Designing an antibody against a Gordonia YbaB/EbfC protein

How can an antibody grip a surface where charged groups crowd around small nonpolar patches? This site on the YbaB/EbfC family nucleoid-associated protein from Gordonia combines an aspartate-rich helix, scattered arginines, and strands joined by a proline and glycine loop. Covering a charge strips away its water, a cost that a suitable partner has to repay.

Target sequence: MTESFDPQQLQHRLLAMQEEIMAAELSGSSPGGEVAVTGDGVGRVSAVRIDPALDRDDLGRLQDLIVAALDDLADRREALAAAKTSALSGGFAAPTFDFGDDAAVPRTSDGLIDLG

Starting antibody variable domains: VH: EVQLQQSGPELVQPGASVKISCKTSGYTDRRYYKHWVKQSHGKSLEWIGGIYTGSSATSYKQSFKDKATLTVDKSSSTAYMELNSLTSEDSAVYYCATRGYDYWGQGTLVTVSA VL: DILLTQSPAILSVSPGERVSFSCRASQSVENDLHWFQQRINGSPRLLIEYAETLASGIPSRFSGSGSGTDFTLTINSVESEDIADYYCQQNGFGPPTFGSGTKLEIK

The predicted pose of the binder on its target:
């Protein structure tokens, strides 16, 4: 990498990052693994697994565990996005740019900083 | 920065109960998991249970269902684990940890006297 | 519950050597396998999540690999600060479980 600000190189890396996120397979689960949900990096859920030993007479608890698993999956998506954004910024040889207090991300930048 | 501060060590008699606290700071996300993990001296880590504070849903390892009770006080960002009917086999360090296990408390030593 | 078997129980190496830790699951956990370091008198510290992803703040000398039932943690050049116990964990379907641990010693 010789230049951090080559617009065509940056655009290709952003598209590759988007493709990696879309192709990702992520899993979130309830605290004890009673419910697990599978989805991609952009929010599509593709599978739900429920422990067959779960007490079927307590639908309220099952609903709560489903929400916990979905919330865990959402955190995994956020972590994936943060990791990919960090890797993109790390591919530049220059320090991160600070575009002002409101625009700056302390973790070296996000995808929006790539516009500038 | 996220920090988990646990209550101090406990020296107790057999048959007693203890309540261990785990206060989270530096954390603004309303989605809260707290996991509780036991480590006996010289042994591996053992998951006790966890609590999702958004709905108060709890999960317990089967062997701890009658031993541990997990609760949370959302207003103080403090999770609690109560251990009842203590025996010498309950002597251990007890940890709390966040959802991804990326932050851990410092541990609470519980010693049940012989 | 999924049993995680770690081997060997103790690894004794010199500074600068490459070392690998093994974790075997009793059934497939896909990539839901995580690695922790625990120094003496310390809390566990997440090193690797989802088999191969380096956790925040962890030095690049640590790496993870594997899927399904067989997983490896590698330190490519051991440093004295790496003296610790190392644990694998799964937290997919069913209760989270940890391996028995491998102690790393420096000669």
């Amino acid at each position: 990498m010789t230049e951090s600000f080559d617009p065509q190189q940056l655009q290709h890396r952003l598209l590759a990052m988007q493709e990696e996120i879309m192709a990702a397979e992520l899993s979130g689960s309830s605290p004890g693994g009673e419910v697990a949900v599978t989805g991609d990096g952009v929010g599509r859920v593709s599978a739900v697994r429920i422990d067959p030993a779960l007490d079927r007479d307590d639908l309220g608890r099952l609903q709560d565990l489903i929400v916990a698993a979905l919330d865990d999956l959402a955190d995994r998506r956020e972590a994936l996005a943060a990791a990919k954004t960090s890797a993109l910024s790390g591919g530049f040889a220059a320090p991160t740019f600070d575009f002002g207090d409101d625009a700056a991300v302390p973790r070296t930048s996000d995808g929006l900083i790539d516009l500038g | 920065e996220v920090q988990l501060q646990q209550s101090g060590p406990e020296l107790v008699q057999p048959g007693a109960s203890v309540k261990i606290s785990c206060k989270t700071s530096g954390y603004t996300d309303r989605r809260y998991y707290k996991h509780w993990v036991k480590q006996s001296h010289g042994k591996s880590l053992e998951w006790i249970g966890g609590i999702y504070t958004g709905s108060s849903a709890t999960s317990y390892k089967q062997s701890f269902k009658d031993k541990a009770t997990l609760t949370v006080d959302k207003s103080s960002s403090t999770a609690y684990m109560e251990l009842n009917s203590l025996t010498s086999e309950d002597s251990a360090v007890y940890y709390c940890a966040t959802r991804g296990y990326d932050y851990w408390g410092q541990g609470t030593l519980v010693t049940v006297s012989a | 519950d999924i049993l995680l078997t770690q081997s060997p129980a103790i690894l004794s190496v010199s500074p600068g050597e490459r070392v690998s830790f093994s974790c075997r699951a009793s059934q497939s956990v896909e990539n839901d396998l995580h690695w922790f370091q625990q120094r003496i008198n310390g809390s566990p510290r997440l090193l690797i999540e989802y088999a191969e992803t380096l956790a925040s703040g962890i030095p690049s000398r640590f790496s993870g690999s594997g899927s399904g039932t067989d997983f490896t943690l590698t330190i490519n050049s051991v440093e004295s600060e790496d003296i610790a116990d190392y644990y694998c964990q799964q937290n997919g379907f069913g209760p989270p479980t940890f391996g028995s641990g491998t102690k790393l010693e420096i000669k």

Antibody residues are marked heavy or light and numbered sequentially along each chain, without an antibody numbering scheme. All structures and outcomes here are computed, and none has been confirmed by experiment. Each mutant is made from the working design, the best so far, and its substitutions are carried forward only if it improves on that design.

Heavy Y33 lies against target P31, A68 and D72 and hydrogen bonds to the backbone of S29 and A68, while light T53 has no stable contact. Does the mutant with heavy Y33T and light T53N bind less or more tightly?

Prediction: More tightly, and it becomes the working design. The antibody shifts, and heavy T33 touches only target P31, with light N53 still uninvolved. Heavy D29 no longer sits near target E78, so relief of charge repulsion may contribute, though neither substitution can be credited alone.

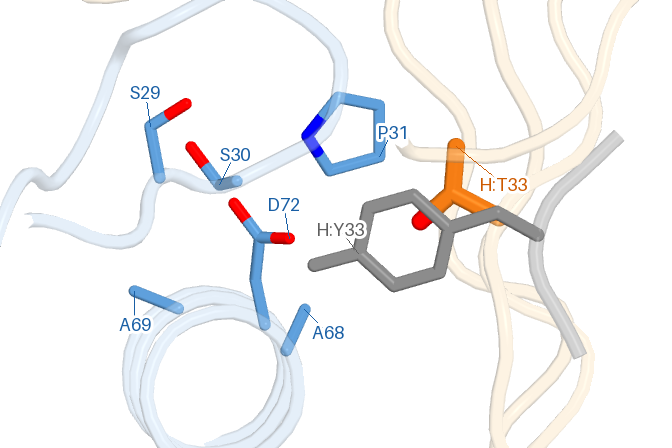
Heavy Y33T near target S29, P31, A68 and D72, with the old side chain gray, the new one orange and target residues blue. Only one of the repeated predictions is pictured each time, with dashes for its possible hydrogen bonds; a bond that most other predictions lack is treated as absent in the text.

Heavy T33 rests on target P31, which heavy G50 just grazes. Do heavy T33A and G50R impair binding?

Prediction: Yes, binding is severely impaired. No reliable bound arrangement emerges. A long arginine may not fit where glycine sat, and alanine may also weaken the proline contact.

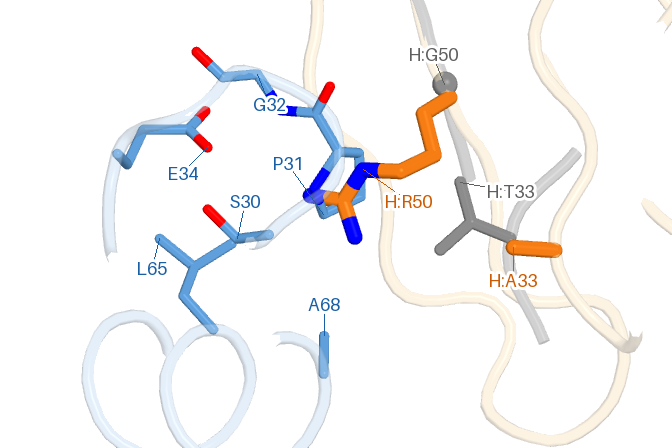
Heavy G50R and T33A, laid onto the earlier design's pose, near target P31, G32 and E34.

Light G94 brushes target G32 and G33, and light P96 sits against G32. Do light G94Q and P96V loosen the antibody's hold?

Prediction: Yes, the hold is greatly reduced. Light Q94 hydrogen bonds to target E34, but light V96 loses contact, and in the shifted complex light N91 loses its backbone hydrogen bond to target S29. The new bond apparently cannot repay a poorer fit around the loop.

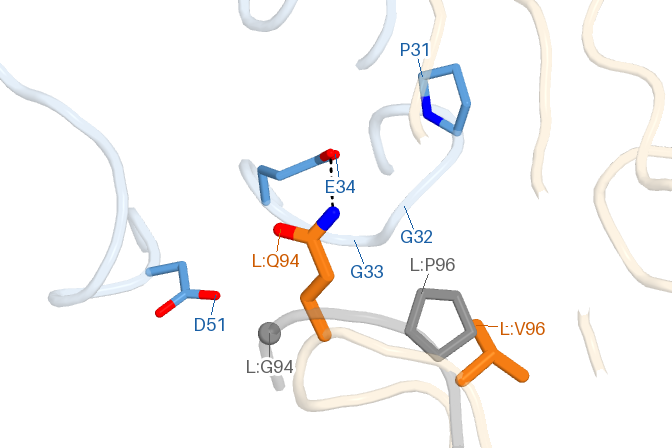
Light G94Q and P96V beside target G32, G33 and E34.

Heavy R99 forms a salt bridge with target D72 and a hydrogen bond to the backbone of D71. Light E49 pairs with target R76. Do heavy R99V and light E49K damage the interface?

Prediction: Yes, binding likely suffers. Neither new residue keeps a stable contact, and the loss of both charge pairs is the probable cause.

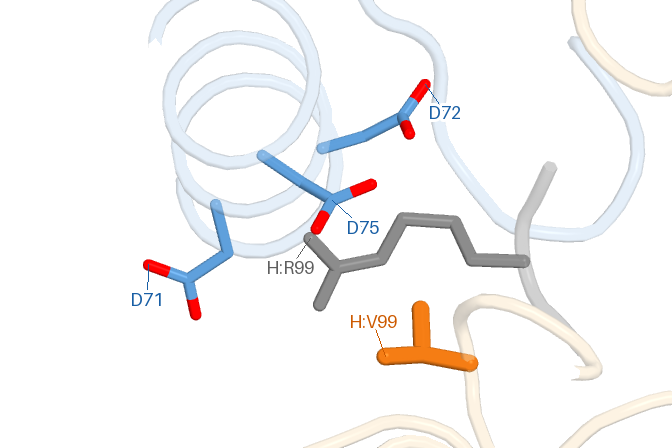
Heavy R99V with target D71, D72 and D75.

Heavy Y52 lies on target A68 and D71, hydrogen bonding to the latter, and light F93 leans on target R49. Could heavy Y52F and light F93V boost binding?

Prediction: No, they likely reduce it. Heavy F52 stays on the helix without the hydrogen bond, and light V93 lets go of target R49. The antibody also moves, separating light N91 from target S29. Any of these losses could matter.

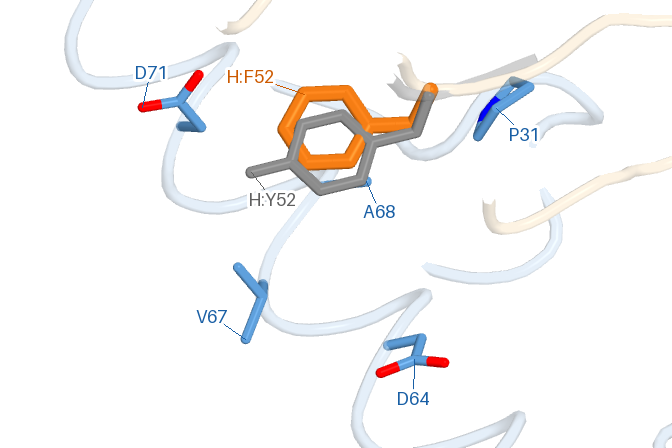
Heavy Y52F beside target V67, A68 and D71.

Heavy R99 engages target D71 and D72, while light P96 covers target G32. Is binding worse or better with heavy R99L and light P96E?

Prediction: Much worse. The complex cannot be modelled with confidence. Plausibly, removing a salt bridge while bringing a carboxylate toward an already acidic loop costs too much.

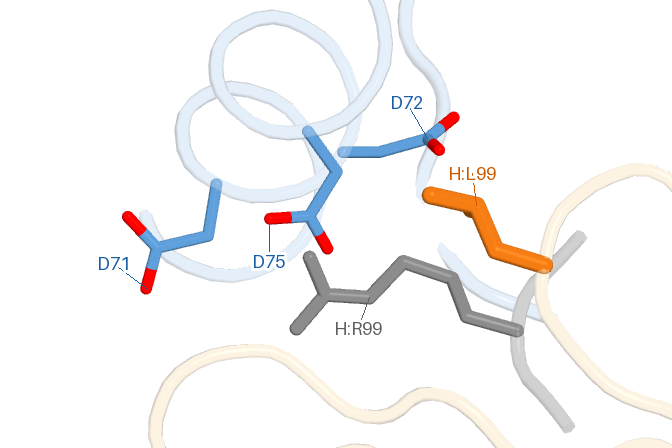
Heavy R99L with target D71, D72 and D75.

Heavy Y27 has no lasting contact, and heavy G50 only skims target P31. Does the mutant with heavy Y27I and G50T bind less or more tightly?

Prediction: Less tightly. Heavy T50 presses on target P31, and the rearranged complex gains a salt bridge from light D32 to target R76. However, heavy T33 leaves target P31, heavy W47 leaves target G32, and heavy Y52 loses its hydrogen bond. Added bulk may push the loop out of its seat.

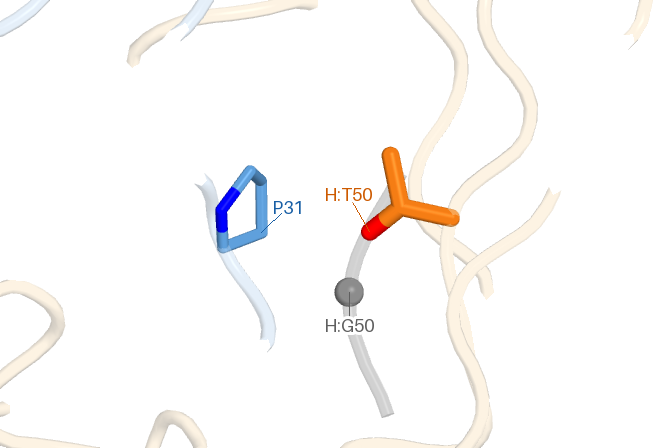
Heavy G50T next to target P31.

Light Y50 lies against target R76 and hydrogen bonds to the backbone of target S27. The backbone of light G92 bonds to target R49. Do light Y50P and G92N impair binding?

Prediction: No, binding is left about intact, and the working design stays. Light P50 loses the tyrosine's contacts, while light N92 keeps the backbone bond and adds hydrogen bonds to target S27 and S29. Gain and loss may cancel.

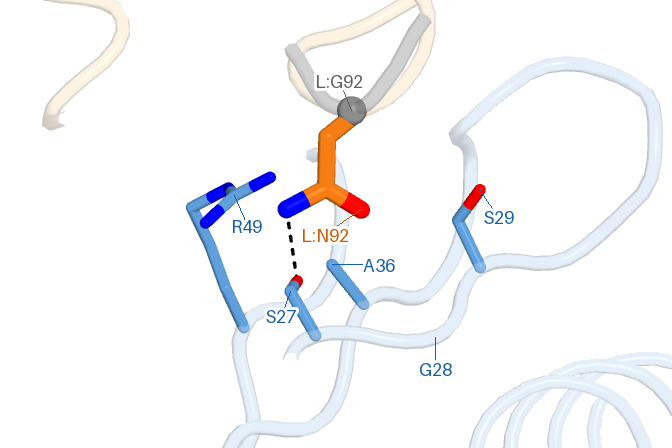
Light G92N among target S27, S29 and R49.

Heavy Y52 contacts target A68 and D71, while heavy S59 touches target P31 and hydrogen bonds to E34. Do heavy Y52L and S59I weaken the hold?

Prediction: Yes, by a large margin. In a shifted complex, heavy L52 meets target P31, D64 and A68, and heavy I59 meets target P31, E34 and L65, while light P96 slips off the loop. Neither new side chain can hydrogen bond, which suggests that nonpolar contact is a poor replacement for hydroxyls beside these carboxylates.

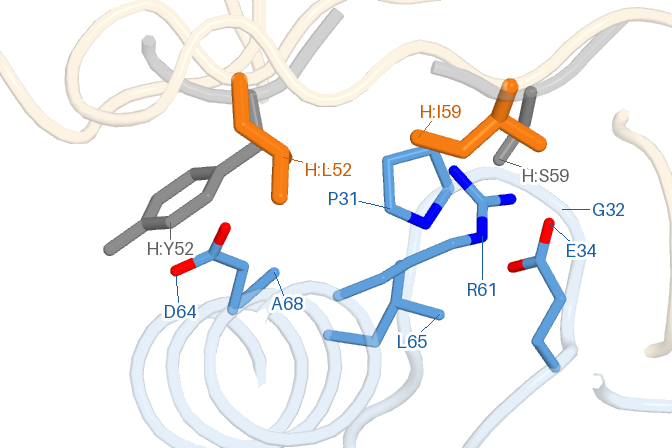
Heavy S59I and Y52L, with the old antibody laid onto the new pose, near target P31, E34, D64, L65 and A68.

Heavy R99 pairs with target D72, and light G94 lies at the edge of target G32 and G33. Do heavy R99T and light G94S harm the interface?

Prediction: Yes, binding likely suffers. Light S94 gains a hydrogen bond to the backbone of target G32, but heavy T99 hardly reaches target D72. The lost salt bridge probably outweighs the gain.

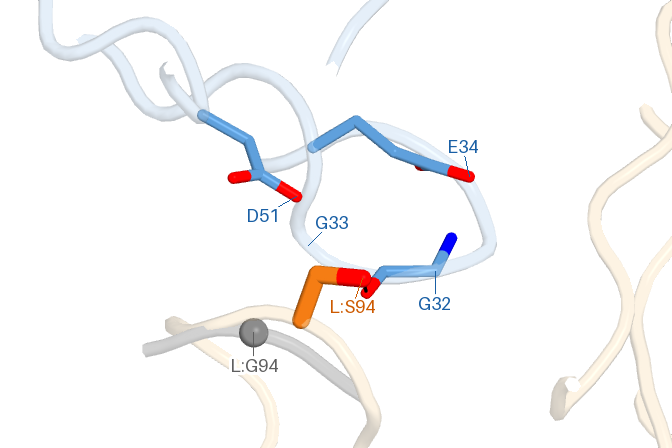
Light G94S beside target G32, G33 and E34.

Light Y50 contacts target S27 and R76, and light P95 grazes target G32. Could light Y50R and P95R strengthen binding?

Prediction: No, they likely weaken it. Light R95 gains a backbone bond with target G32 and a salt bridge with target D51, but light R50 finds no partner. The antibody shifts, taking heavy H35 off target P31 and light N91 off target S29, and bringing heavy R99 near target R76. Repulsion and a looser grip on the loop may be responsible.

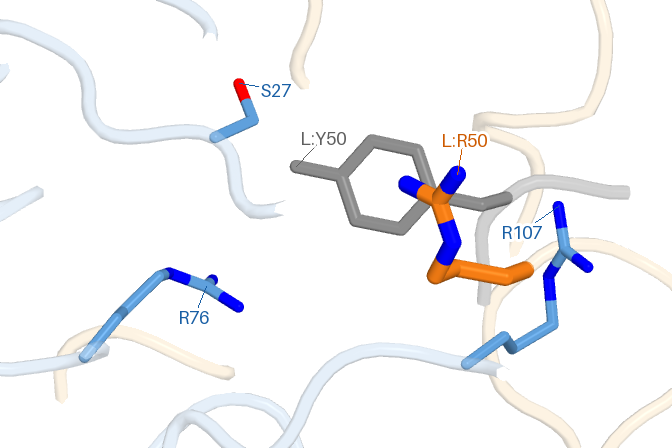
Light Y50R with target S27, R76 and R107.

Light G92 and F93 both hold target R49, through a backbone bond and side chain packing respectively. Is binding worse or better with light G92Y and F93G?

Prediction: Worse. Light Y92 keeps the bond and takes over the packing, while light G93 makes only faint contact. The complex shifts and light N91 loses its bond to target S29, so the ring's exact place in the loop seems to matter.

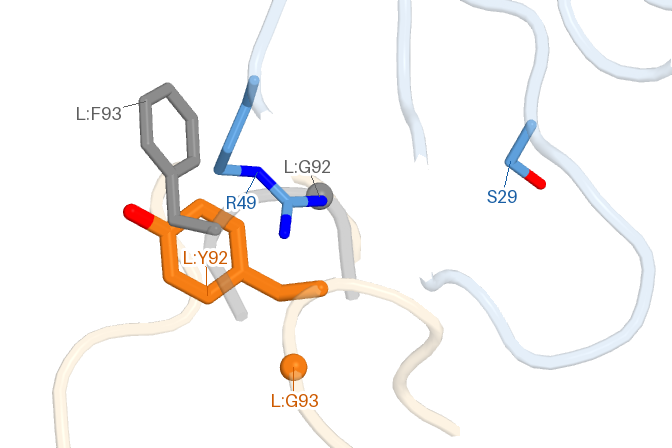
Light G92Y and F93G near target S29 and R49.

Heavy S59 hydrogen bonds to target E34, and light Y50 spans target S27 and R76. Does the mutant with heavy S59D and light Y50I bind less or more tightly?

Prediction: Far less tightly. There is no dependable structure to inspect. Since losing light Y50 is tolerated in an earlier pairing, suspicion falls on repulsion between heavy D59 and target E34, though this is not isolated.

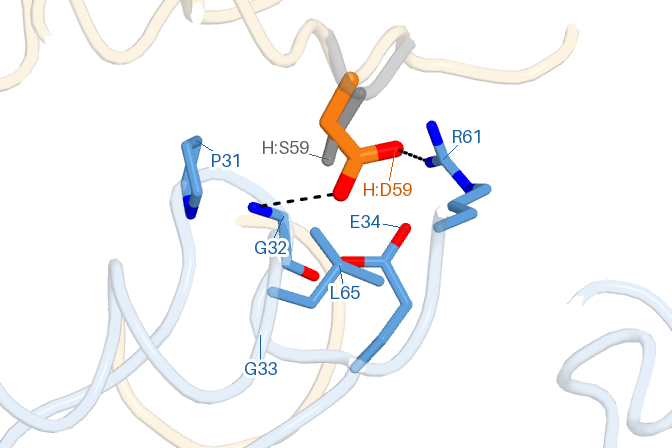
Heavy S59D with target P31, E34 and R61.

Heavy R30 has no stable contact, and heavy A57 only just reaches target P31 and D64. Do heavy R30T and A57V impair binding?

Prediction: No, they improve it, and this mutant becomes the working design. Heavy V57 nestles against target R61, D64 and L65, while heavy T30 stays out of contact. As the antibody resettles, heavy R99 pairs with target E78 and light Y50 reaches target L26. Better filling of the helix surface is a likely reason, although removing the arginine may also help.

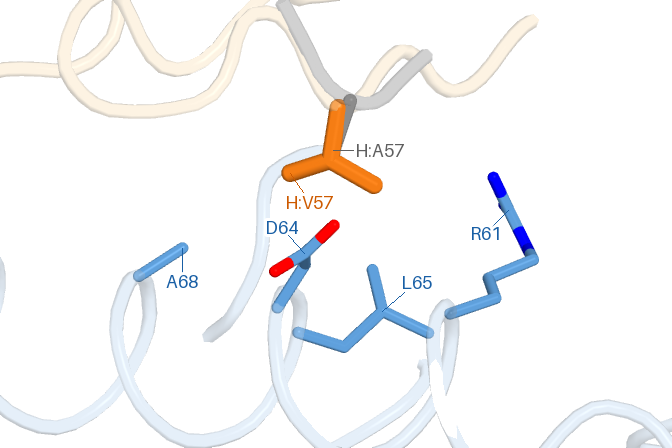
Heavy A57V beside target R61, D64 and L65.

Heavy S55 rests on target D64, and light G92 makes its backbone bond to target R49. Do heavy S55G and light G92P reduce the hold?

Prediction: Yes, the hold is reduced. Heavy G55 loses contact, and light P92 touches target S29 and A36 but gives up the bond. Light N91 loses its backbone bond too, and heavy R99 parts from target E78. Proline's rigid ring may distort a stretch that binds through its backbone.

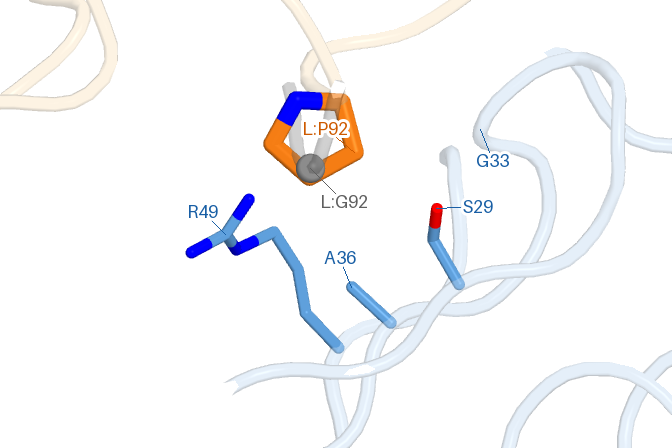
Light G92P among target S29, A36 and R49.

Heavy Y32 brushes target D71 and D75, and light D32 hydrogen bonds to target S27. Do heavy Y32P and light D32A damage the interface?

Prediction: No, binding likely holds about level, so the working design stays. Neither new residue makes stable contact, and heavy R99 switches from target E78 to D72 as the antibody shifts. The original contacts appear dispensable, or else are compensated.

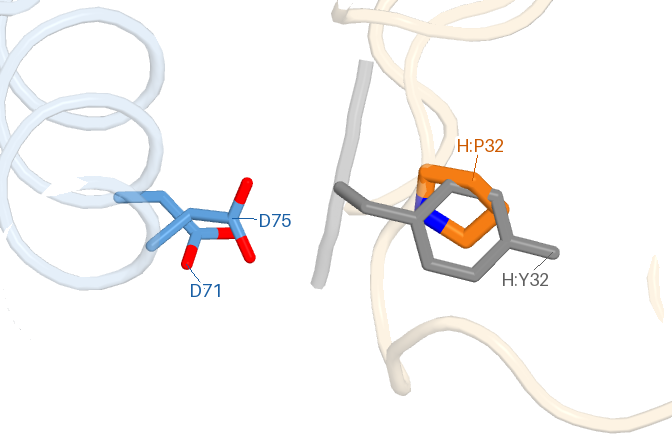
Heavy Y32P with target D71 and D75.

Heavy V57 sits on target R61, D64 and L65, and the backbone of heavy T58 bonds to target R61. Could heavy V57I and T58R boost binding?

Prediction: No, binding likely stays level, and neither is kept. Both positions retain their contacts. Isoleucine presumably does the same job as valine, and a backbone bond can survive a change of side chain.

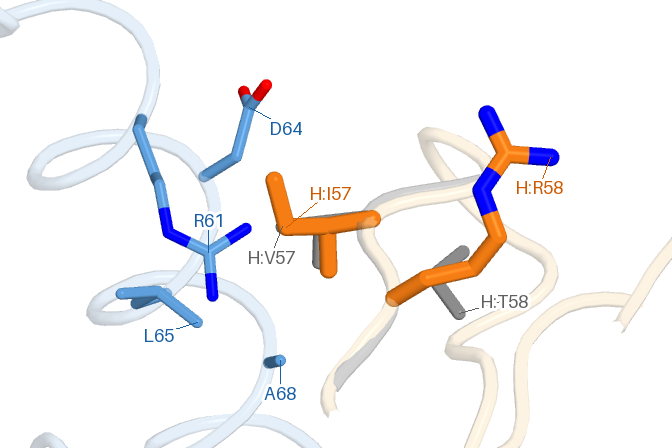
Heavy V57I and T58R near target R61, D64 and L65.

Heavy Y52 now lies on target V67, A68 and D71 without its earlier hydrogen bond, and light G92 still bonds to target R49. Is binding worse or better with heavy Y52F and light G92L?

Prediction: Worse. Heavy F52 preserves the packing, but light L92 loses the backbone bond and only skims target A36, and heavy R99 parts from target E78. The contacts point toward the leucine, though a cost from the missing hydroxyl cannot be excluded.

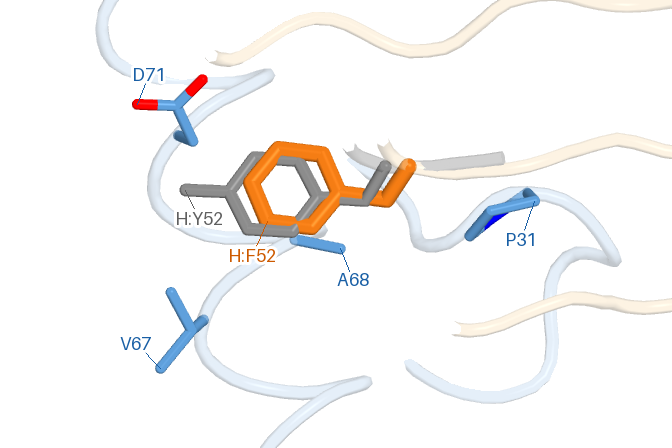
Heavy Y52F against target V67, A68 and D71.

The best design overall carries heavy R30T, Y33T and A57V with light T53N. It is predicted to bind far better than the start, and its interface is modelled with moderate confidence.

Final sequence: VH: EVQLQQSGPELVQPGASVKISCKTSGYTDTRYTKHWVKQSHGKSLEWIGGIYTGSSVTSYKQSFKDKATLTVDKSSSTAYMELNSLTSEDSAVYYCATRGYDYWGQGTLVTVSA VL: DILLTQSPAILSVSPGERVSFSCRASQSVENDLHWFQQRINGSPRLLIEYAENLASGIPSRFSGSGSGTDFTLTINSVESEDIADYYCQQNGFGPPTFGSGTKLEIK

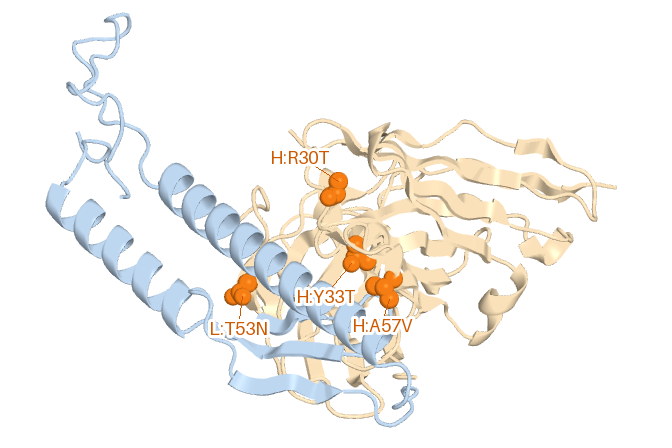
The whole final complex, with the target pale blue, the antibody pale orange and side chains that differ from the start as orange spheres.

What does this target want from a binder? Because the substitutions come in pairs, preferences at single positions remain inferences. The predictions favor a close cradle for target P31 and G32, built from heavy T33, H35, W47 and S59 and light P96, with glycine leaving room at heavy 50. Along the helix, they favor tyrosine at heavy 52, a branched nonpolar valine or isoleucine at heavy 57, and arginine at heavy 99 to meet target D72 or E78. Along the strands, they favor backbone bonds from light N91 to target S29 and from glycine or asparagine at light 92 to target R49, with an aromatic ring at light 93.

The predictions argue against crowding the target loop, removing the charge at heavy 99, replacing the small hydroxyl side chain at heavy 59 with an acidic or nonpolar one, and putting proline or a bulky hydrophobic residue at light 92. Extra hydrogen bonds and salt bridges bring no predicted net gain when they come at the expense of the fit around the loop.